# A nanobody against an Akonivirus DUF7574 protein

The surface this nanobody covers is a patch of strands with neighbouring loops and helix, where polar and hydrophobic side chains mix with exposed backbone. It belongs to a DUF7574 domain-containing protein from an unclassified Akonivirus. All structures here are computed models, and every binding outcome is a prediction drawn from them rather than a measurement.

Target sequence: MDIKELLSEDLDWVEVIDVDLGGGYDWDEFHAWYSPSQRVFYYASDSGCSCNSFGMFFNTVSDFQVTTDRPTLMKAITEWFDQTYNKRPSELVEALHKINAFDVRKASETPDPRRYKNIVLYENE

Starting nanobody: QVQLQESGGGLVQAGGSLRLSCAASGRTDSSGAMGWFRQAPGKEREFVATILLINGVTYYTDSVKGRFTISRDNAKNTVYLQMNSLKPDDTAVYYCAATNGLGGRQSSESSYDYWGQGTQVTVSS

Folding the sequences together gives this model.
Amino acid sequence: MDIKELLSEDLDWVEVIDVDLGGGYDWDEFHAWYSPSQRVFYYASDSGCSCNSFGMFFNTVSDFQVTTDRPTLMKAITEWFDQTYNKRPSELVEALHKINAFDVRKASETPDPRRYKNIVLYENE
Amino acid sequence: QVQLQESGGGLVQAGGSLRLSCAASGRTDSSGAMGWFRQAPGKEREFVATILLINGVTYYTDSVKGRFTISRDNAKNTVYLQMNSLKPDDTAVYYCAATNGLGGRQSSESSYDYWGQGTQVTVSS
Repeated sequence: MDIKELLSEDLDWVEVIDVDLGGGYDWDEFHAWYSPSQRVFYYASDSGCSCNSFGMFFNTVSDFQVTTDRPTLMKAITEWFDQTYNKRPSELVEALHKINAFDVRKASETPDPRRYKNIVLYENE
Repeated sequence: QVQLQESGGGLVQAGGSLRLSCAASGRTDSSGAMGWFRQAPGKEREFVATILLINGVTYYTDSVKGRFTISRDNAKNTVYLQMNSLKPDDTAVYYCAATNGLGGRQSSESSYDYWGQGTQVTVSS
């Protein structure tokens, strides 16, 4: 999901995770990003059907959850996962690994952090 | 055990300015946020602005962006809302609010644990 299009803003958010546990005609998603300039994680979860998509109910940055540390983010996705109908434990484990391995220093090293169009989630190196 | 006291409300003509203050007594959570909500007659209370206490990052509802500025004074444990270019639609009771920690949506009342008693702002045409 292109967060700039979603919020109609030139944001420097780098994607950390994108998890969808929906099945059939439904979606149930958790997304997290990191803003290198602000040094915070943003995240949100939502669910719906084929008639809508993630992000239709998020109009501004203030509609997102925010934290400065990974333990809070890892707790949030775990709590979301515990409430989903299509529990696929391997997807939670992979998401927690990606959160833990996300390299905030590499995300902060670009010359203009608000232009992260080519930045992707980091894997363990 | 945080108590919040708003001040600076009043009557002002459209196009004018006001500055609201919120003094916190007791221990605020320096890893949390403080902000402002407002409630117009007959409407639900709505998010206006918030500031993270750890790093000063700010959030605004769209209708006030470019007109309102939230700031804080670390030495006095006080946050301010500078309101410029006021419109009759800004007429409301303004409430100061504070969180314990982060992890909630900044625009959601449920993220805020402490509330002031409110100060009236009236914008006449």

Residues are numbered sequentially along each chain, without an antibody numbering scheme. The starting design, our first running best, meets the target mainly through CDR2 (contacts at positions 52–59) and CDR3 (102–107). Swaps always refer to the binder.

## Candidate 1

With L52E, N55R, V57M and Y59L in CDR2, predicted binding is much weaker. The binder shifts pose, Arg55 lacks Asn55's hydrogen bond to the target's Gln38 backbone, and Leu59 cannot make Tyr59's bond to target Tyr42. Losing these polar anchors may explain the drop.

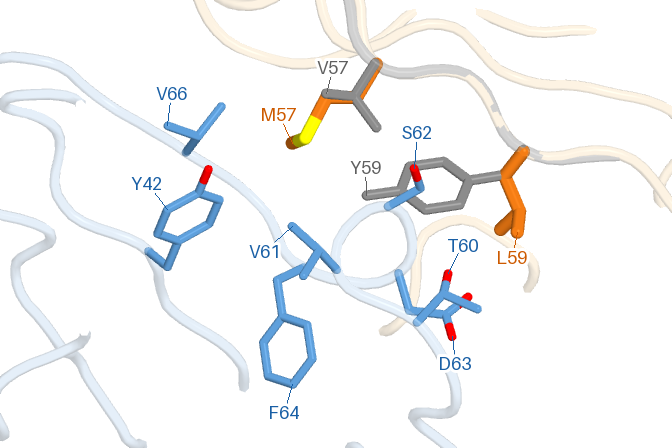
Y59L and V57M near target Tyr42, Val61 and Ser62, with the old binder laid onto the new pose, old side chains gray, new ones orange and target residues blue. Only one of the repeated predictions is pictured each time, with dashes for its possible hydrogen bonds; the text goes by what most predictions agree on, which may be fewer bonds.

## Candidate 2

N55D, Y59S, L102H and R105M send predicted affinity sharply down. The model cannot place this binder reliably, so only the old contacts guide us. Serine is probably too short to reach target Tyr42, and methionine cannot donate Arg105's hydrogen bond to the target's Asp63 backbone.

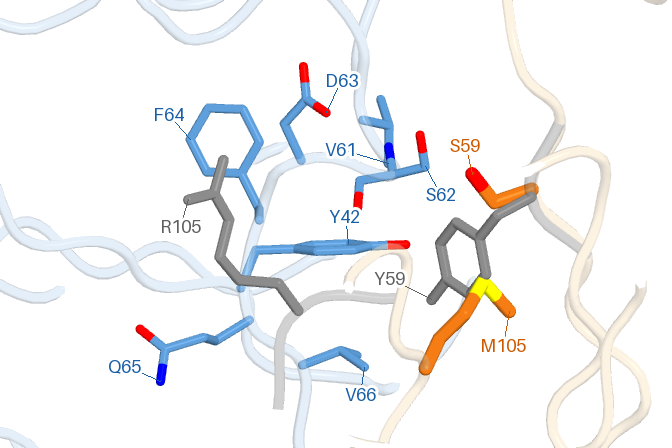
R105M and Y59S overlaid on the earlier pose, near target Tyr42 and Asp63.

## Candidate 3

The CDR3 pair G104P and R105G is predicted to diminish binding greatly. No dependable pose emerges. Gly104 only grazes target residues 64–66, but proline would restrict the loop and remove a backbone NH, while glycine at 105 gives up arginine's packing against target Asp63.

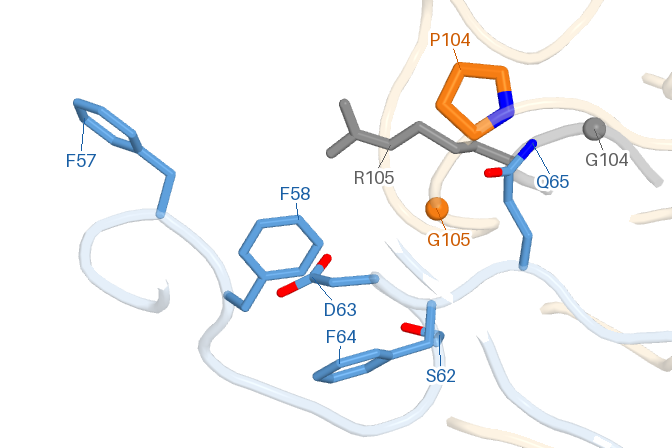
R105G and G104P near target Asp63, Phe64 and Gln65.

## Candidate 4

Combining G103Y, G104N, R105Y and S107L gives what is expected to be a far weaker binder. Its placement is uncertain. Gly103's backbone originally hydrogen-bonds to target Tyr43, Gln65 and Val66, and enlarging both glycines may disrupt that close approach. Leucine also lacks the hydroxyl Ser107 offers target Ser62 and Asp63.

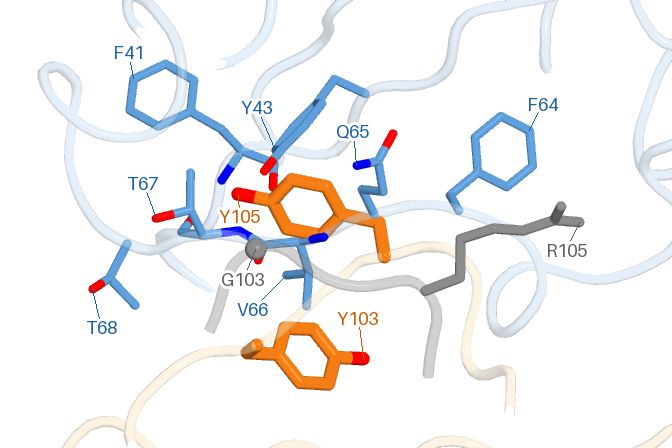
R105Y and G103Y overlaid on the earlier pose, near target Tyr43, Gln65 and Val66.

## Candidate 5

N55K with S107Y comes out far behind in the prediction. Both replace compact hydrogen-bonding residues with longer ones, and no convincing complex forms. Tyrosine may be too large for Ser107's place against target Ser62 and Asp63, though lysine could also contribute.

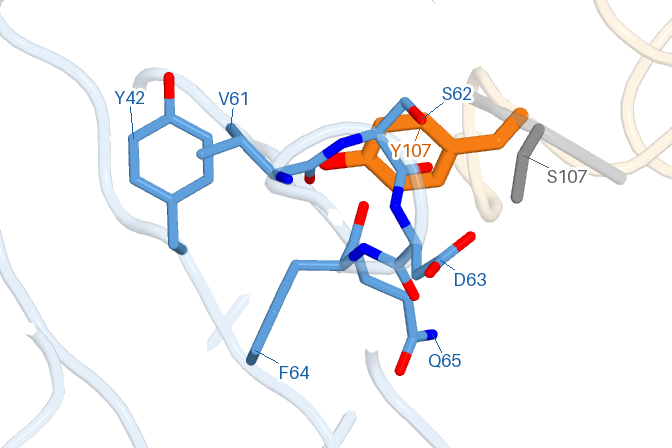
S107Y overlaid on the earlier pose, near target Ser62 and Asp63.

## Candidate 6

After L52R, N55D, G103V and Q106P, predicted affinity falls steeply. The pose is unresolved. Arginine brings charge to where Leu52 touches the target's hydrophobic Val66, and branched valine and rigid proline may distort the CDR3 backbone where it bonds to target Val66 and Ser62.

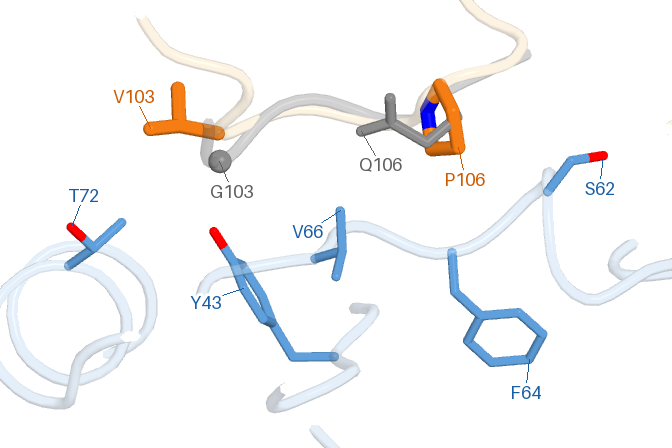
G103V and Q106P overlaid on the earlier pose, near target Tyr43, Ser62 and Val66.

## Candidate 7

For N55V, V57L, G103F and R105Y, predicted binding is far weaker. The model settles on no clear arrangement. Valine cannot reproduce Asn55's bond to target Gln38, and phenylalanine may crowd the strand that Gly103 hugs, but the swaps cannot be judged separately.

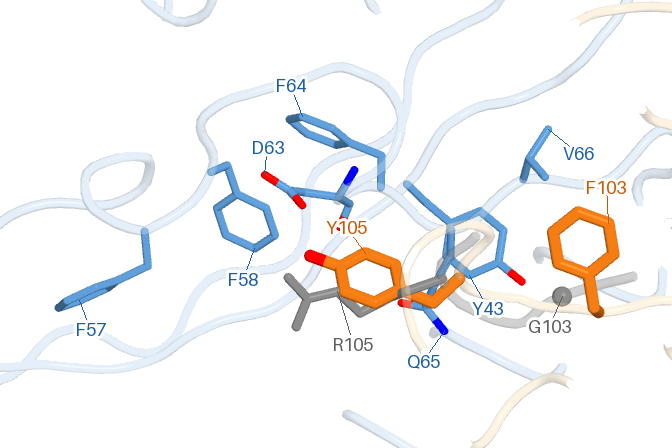
R105Y and G103F overlaid on the earlier pose, near target Tyr43, Asp63 and Val66.

## Candidate 8

Q106L and S107N together are predicted to boost binding. Leu106 gives up Gln106's contacts with target Ser62 but stays against Val66, a natural hydrophobic partner. Asn107 loses serine's backbone-to-backbone bond yet still hydrogen-bonds to the target's Ser62 backbone and Asp63.

Elsewhere, the binder's Phe47 and Leu52 lose their packing, while Gly104 gains a backbone-to-backbone bond with target Val66, which may help offset the losses. Both swaps carry forward in the new running best.

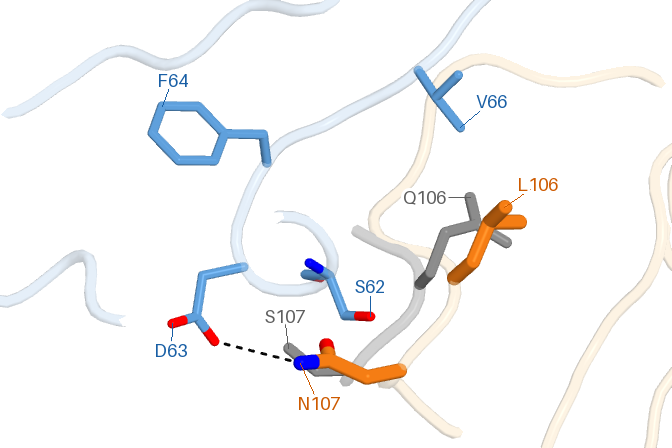
S107N and Q106L near target Ser62, Asp63 and Val66.

## Candidate 9

Adding S31D and G103Q yields a design expected to be a weaker binder. Position 31, in CDR1, makes no lasting contact either way. Gln103 loses glycine's backbone bonds and finds no steady replacement, Gly104 loses its bond to target Val66, and Arg105 leaves target Phe64 and Gln65. CDR3 seems to loosen, and the running best stands.

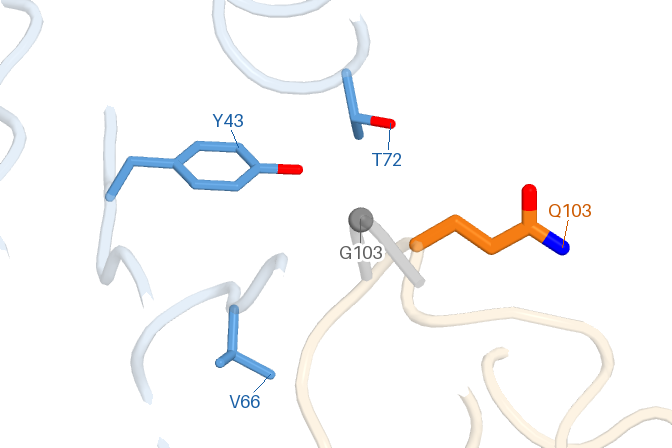
G103Q near target Tyr43, Val66 and Thr72.

## Candidate 10

S31L, A33S, G101Y and N107R are predicted to diminish binding severely. No trustworthy pose results. Of these positions, only 107 has steady target contacts beforehand. Arginine could in principle pair with target Asp63, but may be too long for asparagine's spot.

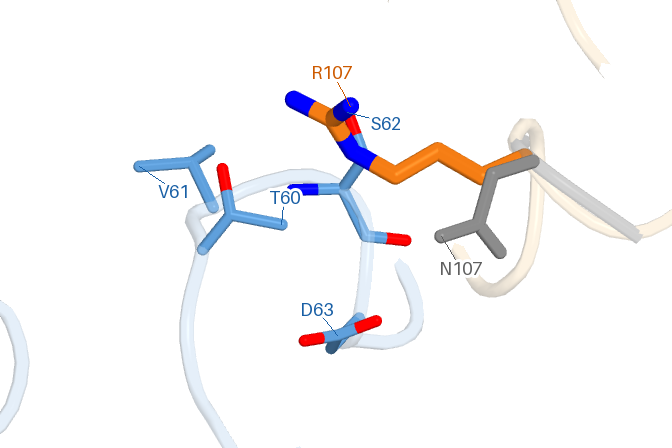
N107R overlaid on the earlier pose, near target Ser62 and Asp63.

## Candidate 11

With L52I and N107D, predicted affinity falls a long way. Position 52 only brushes the target, before and after. Asp107 loses asparagine's hydrogen bonds and sets a negative charge beside target Asp63. Repulsion is the likely problem, despite a new salt bridge from binder Arg105 to Asp63 and new packing of Leu102 against target Thr68.

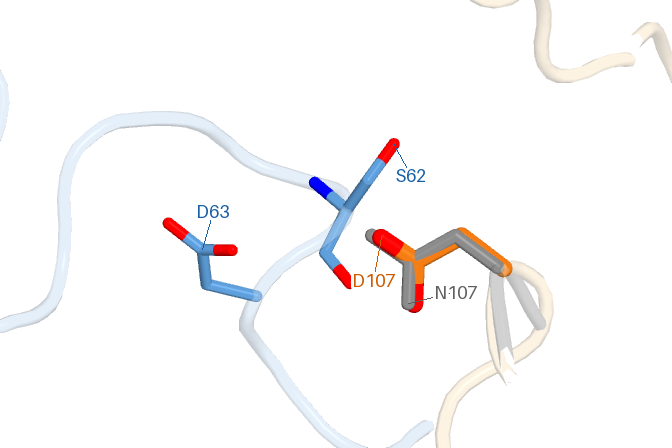
N107D near target Ser62 and Asp63, with the old binder laid onto the new pose.

## Candidate 12

The set N55Q, L102I, G103Q and L106M comes out ahead in the prediction. Gln55 trades the bond to target Gln38 for packing against Arg39 and Val40. Where Leu102 rested on target Thr67, Ile102 lies against Val66 and Thr68 and hydrogen-bonds to Thr67 through its backbone. Met106 only skims Val66, and Asn107 loses its bond to Asp63.

G103Q again costs glycine's backbone bonds, but this time glutamine reaches target Thr72 and Gly104 keeps its bond to Val66. Comparison with candidate 9 suggests that this swap's effect depends on its neighbours. All four swaps enter the running best.

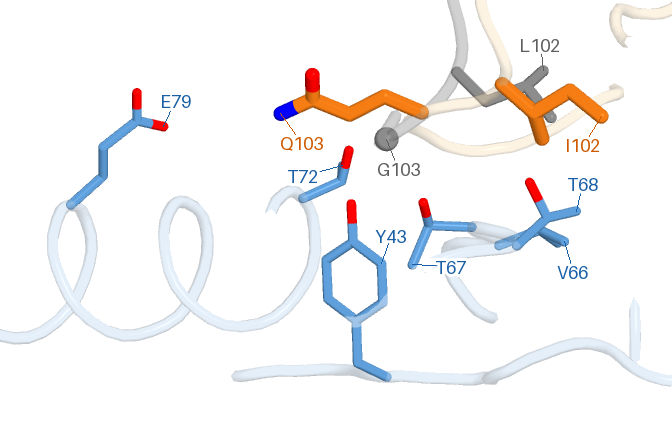
L102I and G103Q near target Val66, Thr67, Thr68 and Thr72.

## Candidate 13

V57S, T58N, Q103Y and G104Y make predicted binding much weaker. The binder has no well-defined placement. Adjacent tyrosines may not fit where Gly104 meets the target's Val66 backbone, and serine offers less than Val57 for packing against target Gln38.

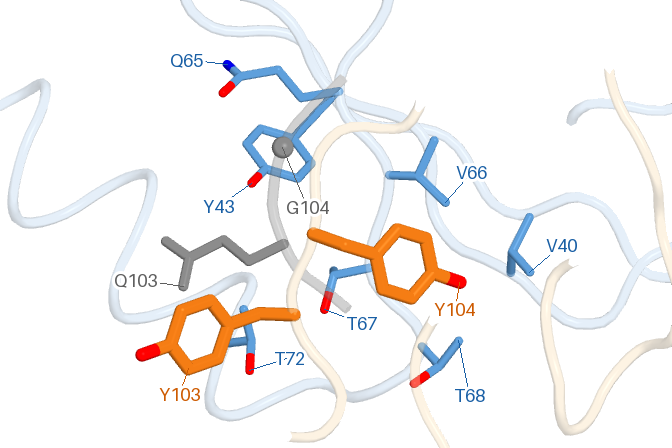
G104Y and Q103Y overlaid on the earlier pose, near target Tyr43, Val66 and Thr72.

## Candidate 14

A design with L52F, Y59D, I102P and G104P is expected to be a far weaker binder. Its pose is also in doubt. Prolines would stiffen CDR3 and remove backbone NH groups where it bonds to target Val66 and Thr67, while aspartate lacks the ring Tyr59 rests against target Tyr42.

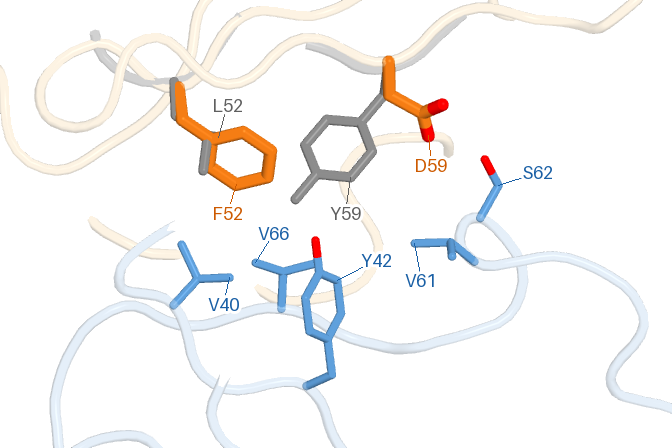
Y59D and L52F overlaid on the earlier pose, near target Val40, Tyr42 and Val66.

## Candidate 15

With D29S, I54E, G101L and R105Y, predicted affinity rises. Ile54 only grazed target Arg39, whereas Glu54 forms a salt bridge with it. Tyr105 keeps arginine's packing on target Asp63 and Gln65 and adds Phe64. Leu101 lightly touches target Asp69 and Thr72, and position 29 stays out of steady contact.

Gly104 gains a backbone bond to target Tyr43, Ile102 packs against Thr67 and Met106 against Val66, while Gln55 leaves Val40. The salt bridge and broader packing plausibly help, though no swap is tested alone. R105Y also appears in candidates 4 and 7, so their poor predictions may reflect its companions. All four swaps are kept.

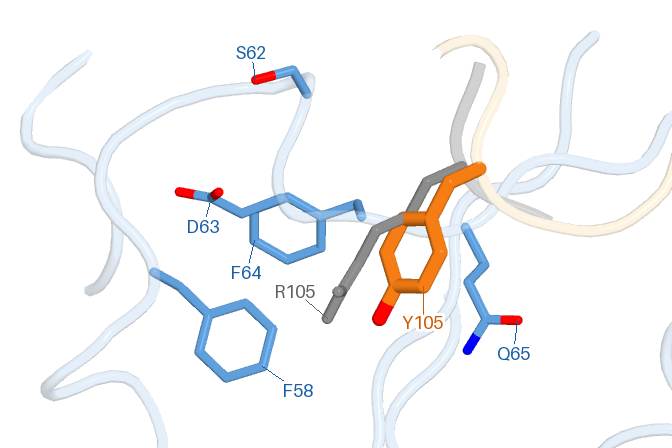
R105Y near target Asp63, Phe64 and Gln65.

## The resulting design

Candidate 15 is the overall best. It has a confidently modelled interface and is expected to be a much stronger binder than the start.

Final nanobody: QVQLQESGGGLVQAGGSLRLSCAASGRTSSSGAMGWFRQAPGKEREFVATILLEQGVTYYTDSVKGRFTISRDNAKNTVYLQMNSLKPDDTAVYYCAATNLIQGYMNSESSYDYWGQGTQVTVSS

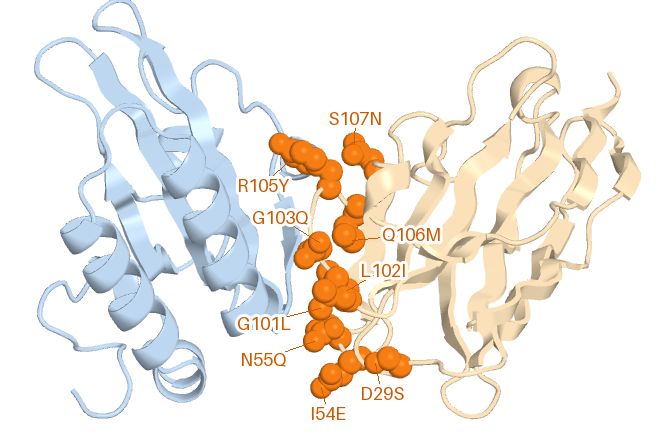
The whole final complex, with the target pale blue, the binder pale orange and side chains that differ from the start as orange spheres.

## What this target wants

The predictions favor a CDR3 lying closely along target residues 63–68. Glycine at binder position 104 bonds through its backbone to target Tyr43 and Val66. Around it, the favored design has hydrophobic side chains at 102 and 106 against Val66, glutamine at 103 reaching Thr72, and an aromatic ring at 105 across target residues 63–65.

In CDR2, the models favor an acid at 54 opposite target Arg39, glutamine at 55 against Arg39 and Thr68, valine at 57 against Gln38, and tyrosine at 59 to both pack and hydrogen-bond with Tyr42.

They disfavor replacing Gly104 or Tyr59, prolines in the contacting stretch of CDR3, and aromatic or branched residues at 103. Position 107, beside target Asp63, fares best when small, polar and uncharged. Because the swaps come in groups, these preferences are inferences from combinations.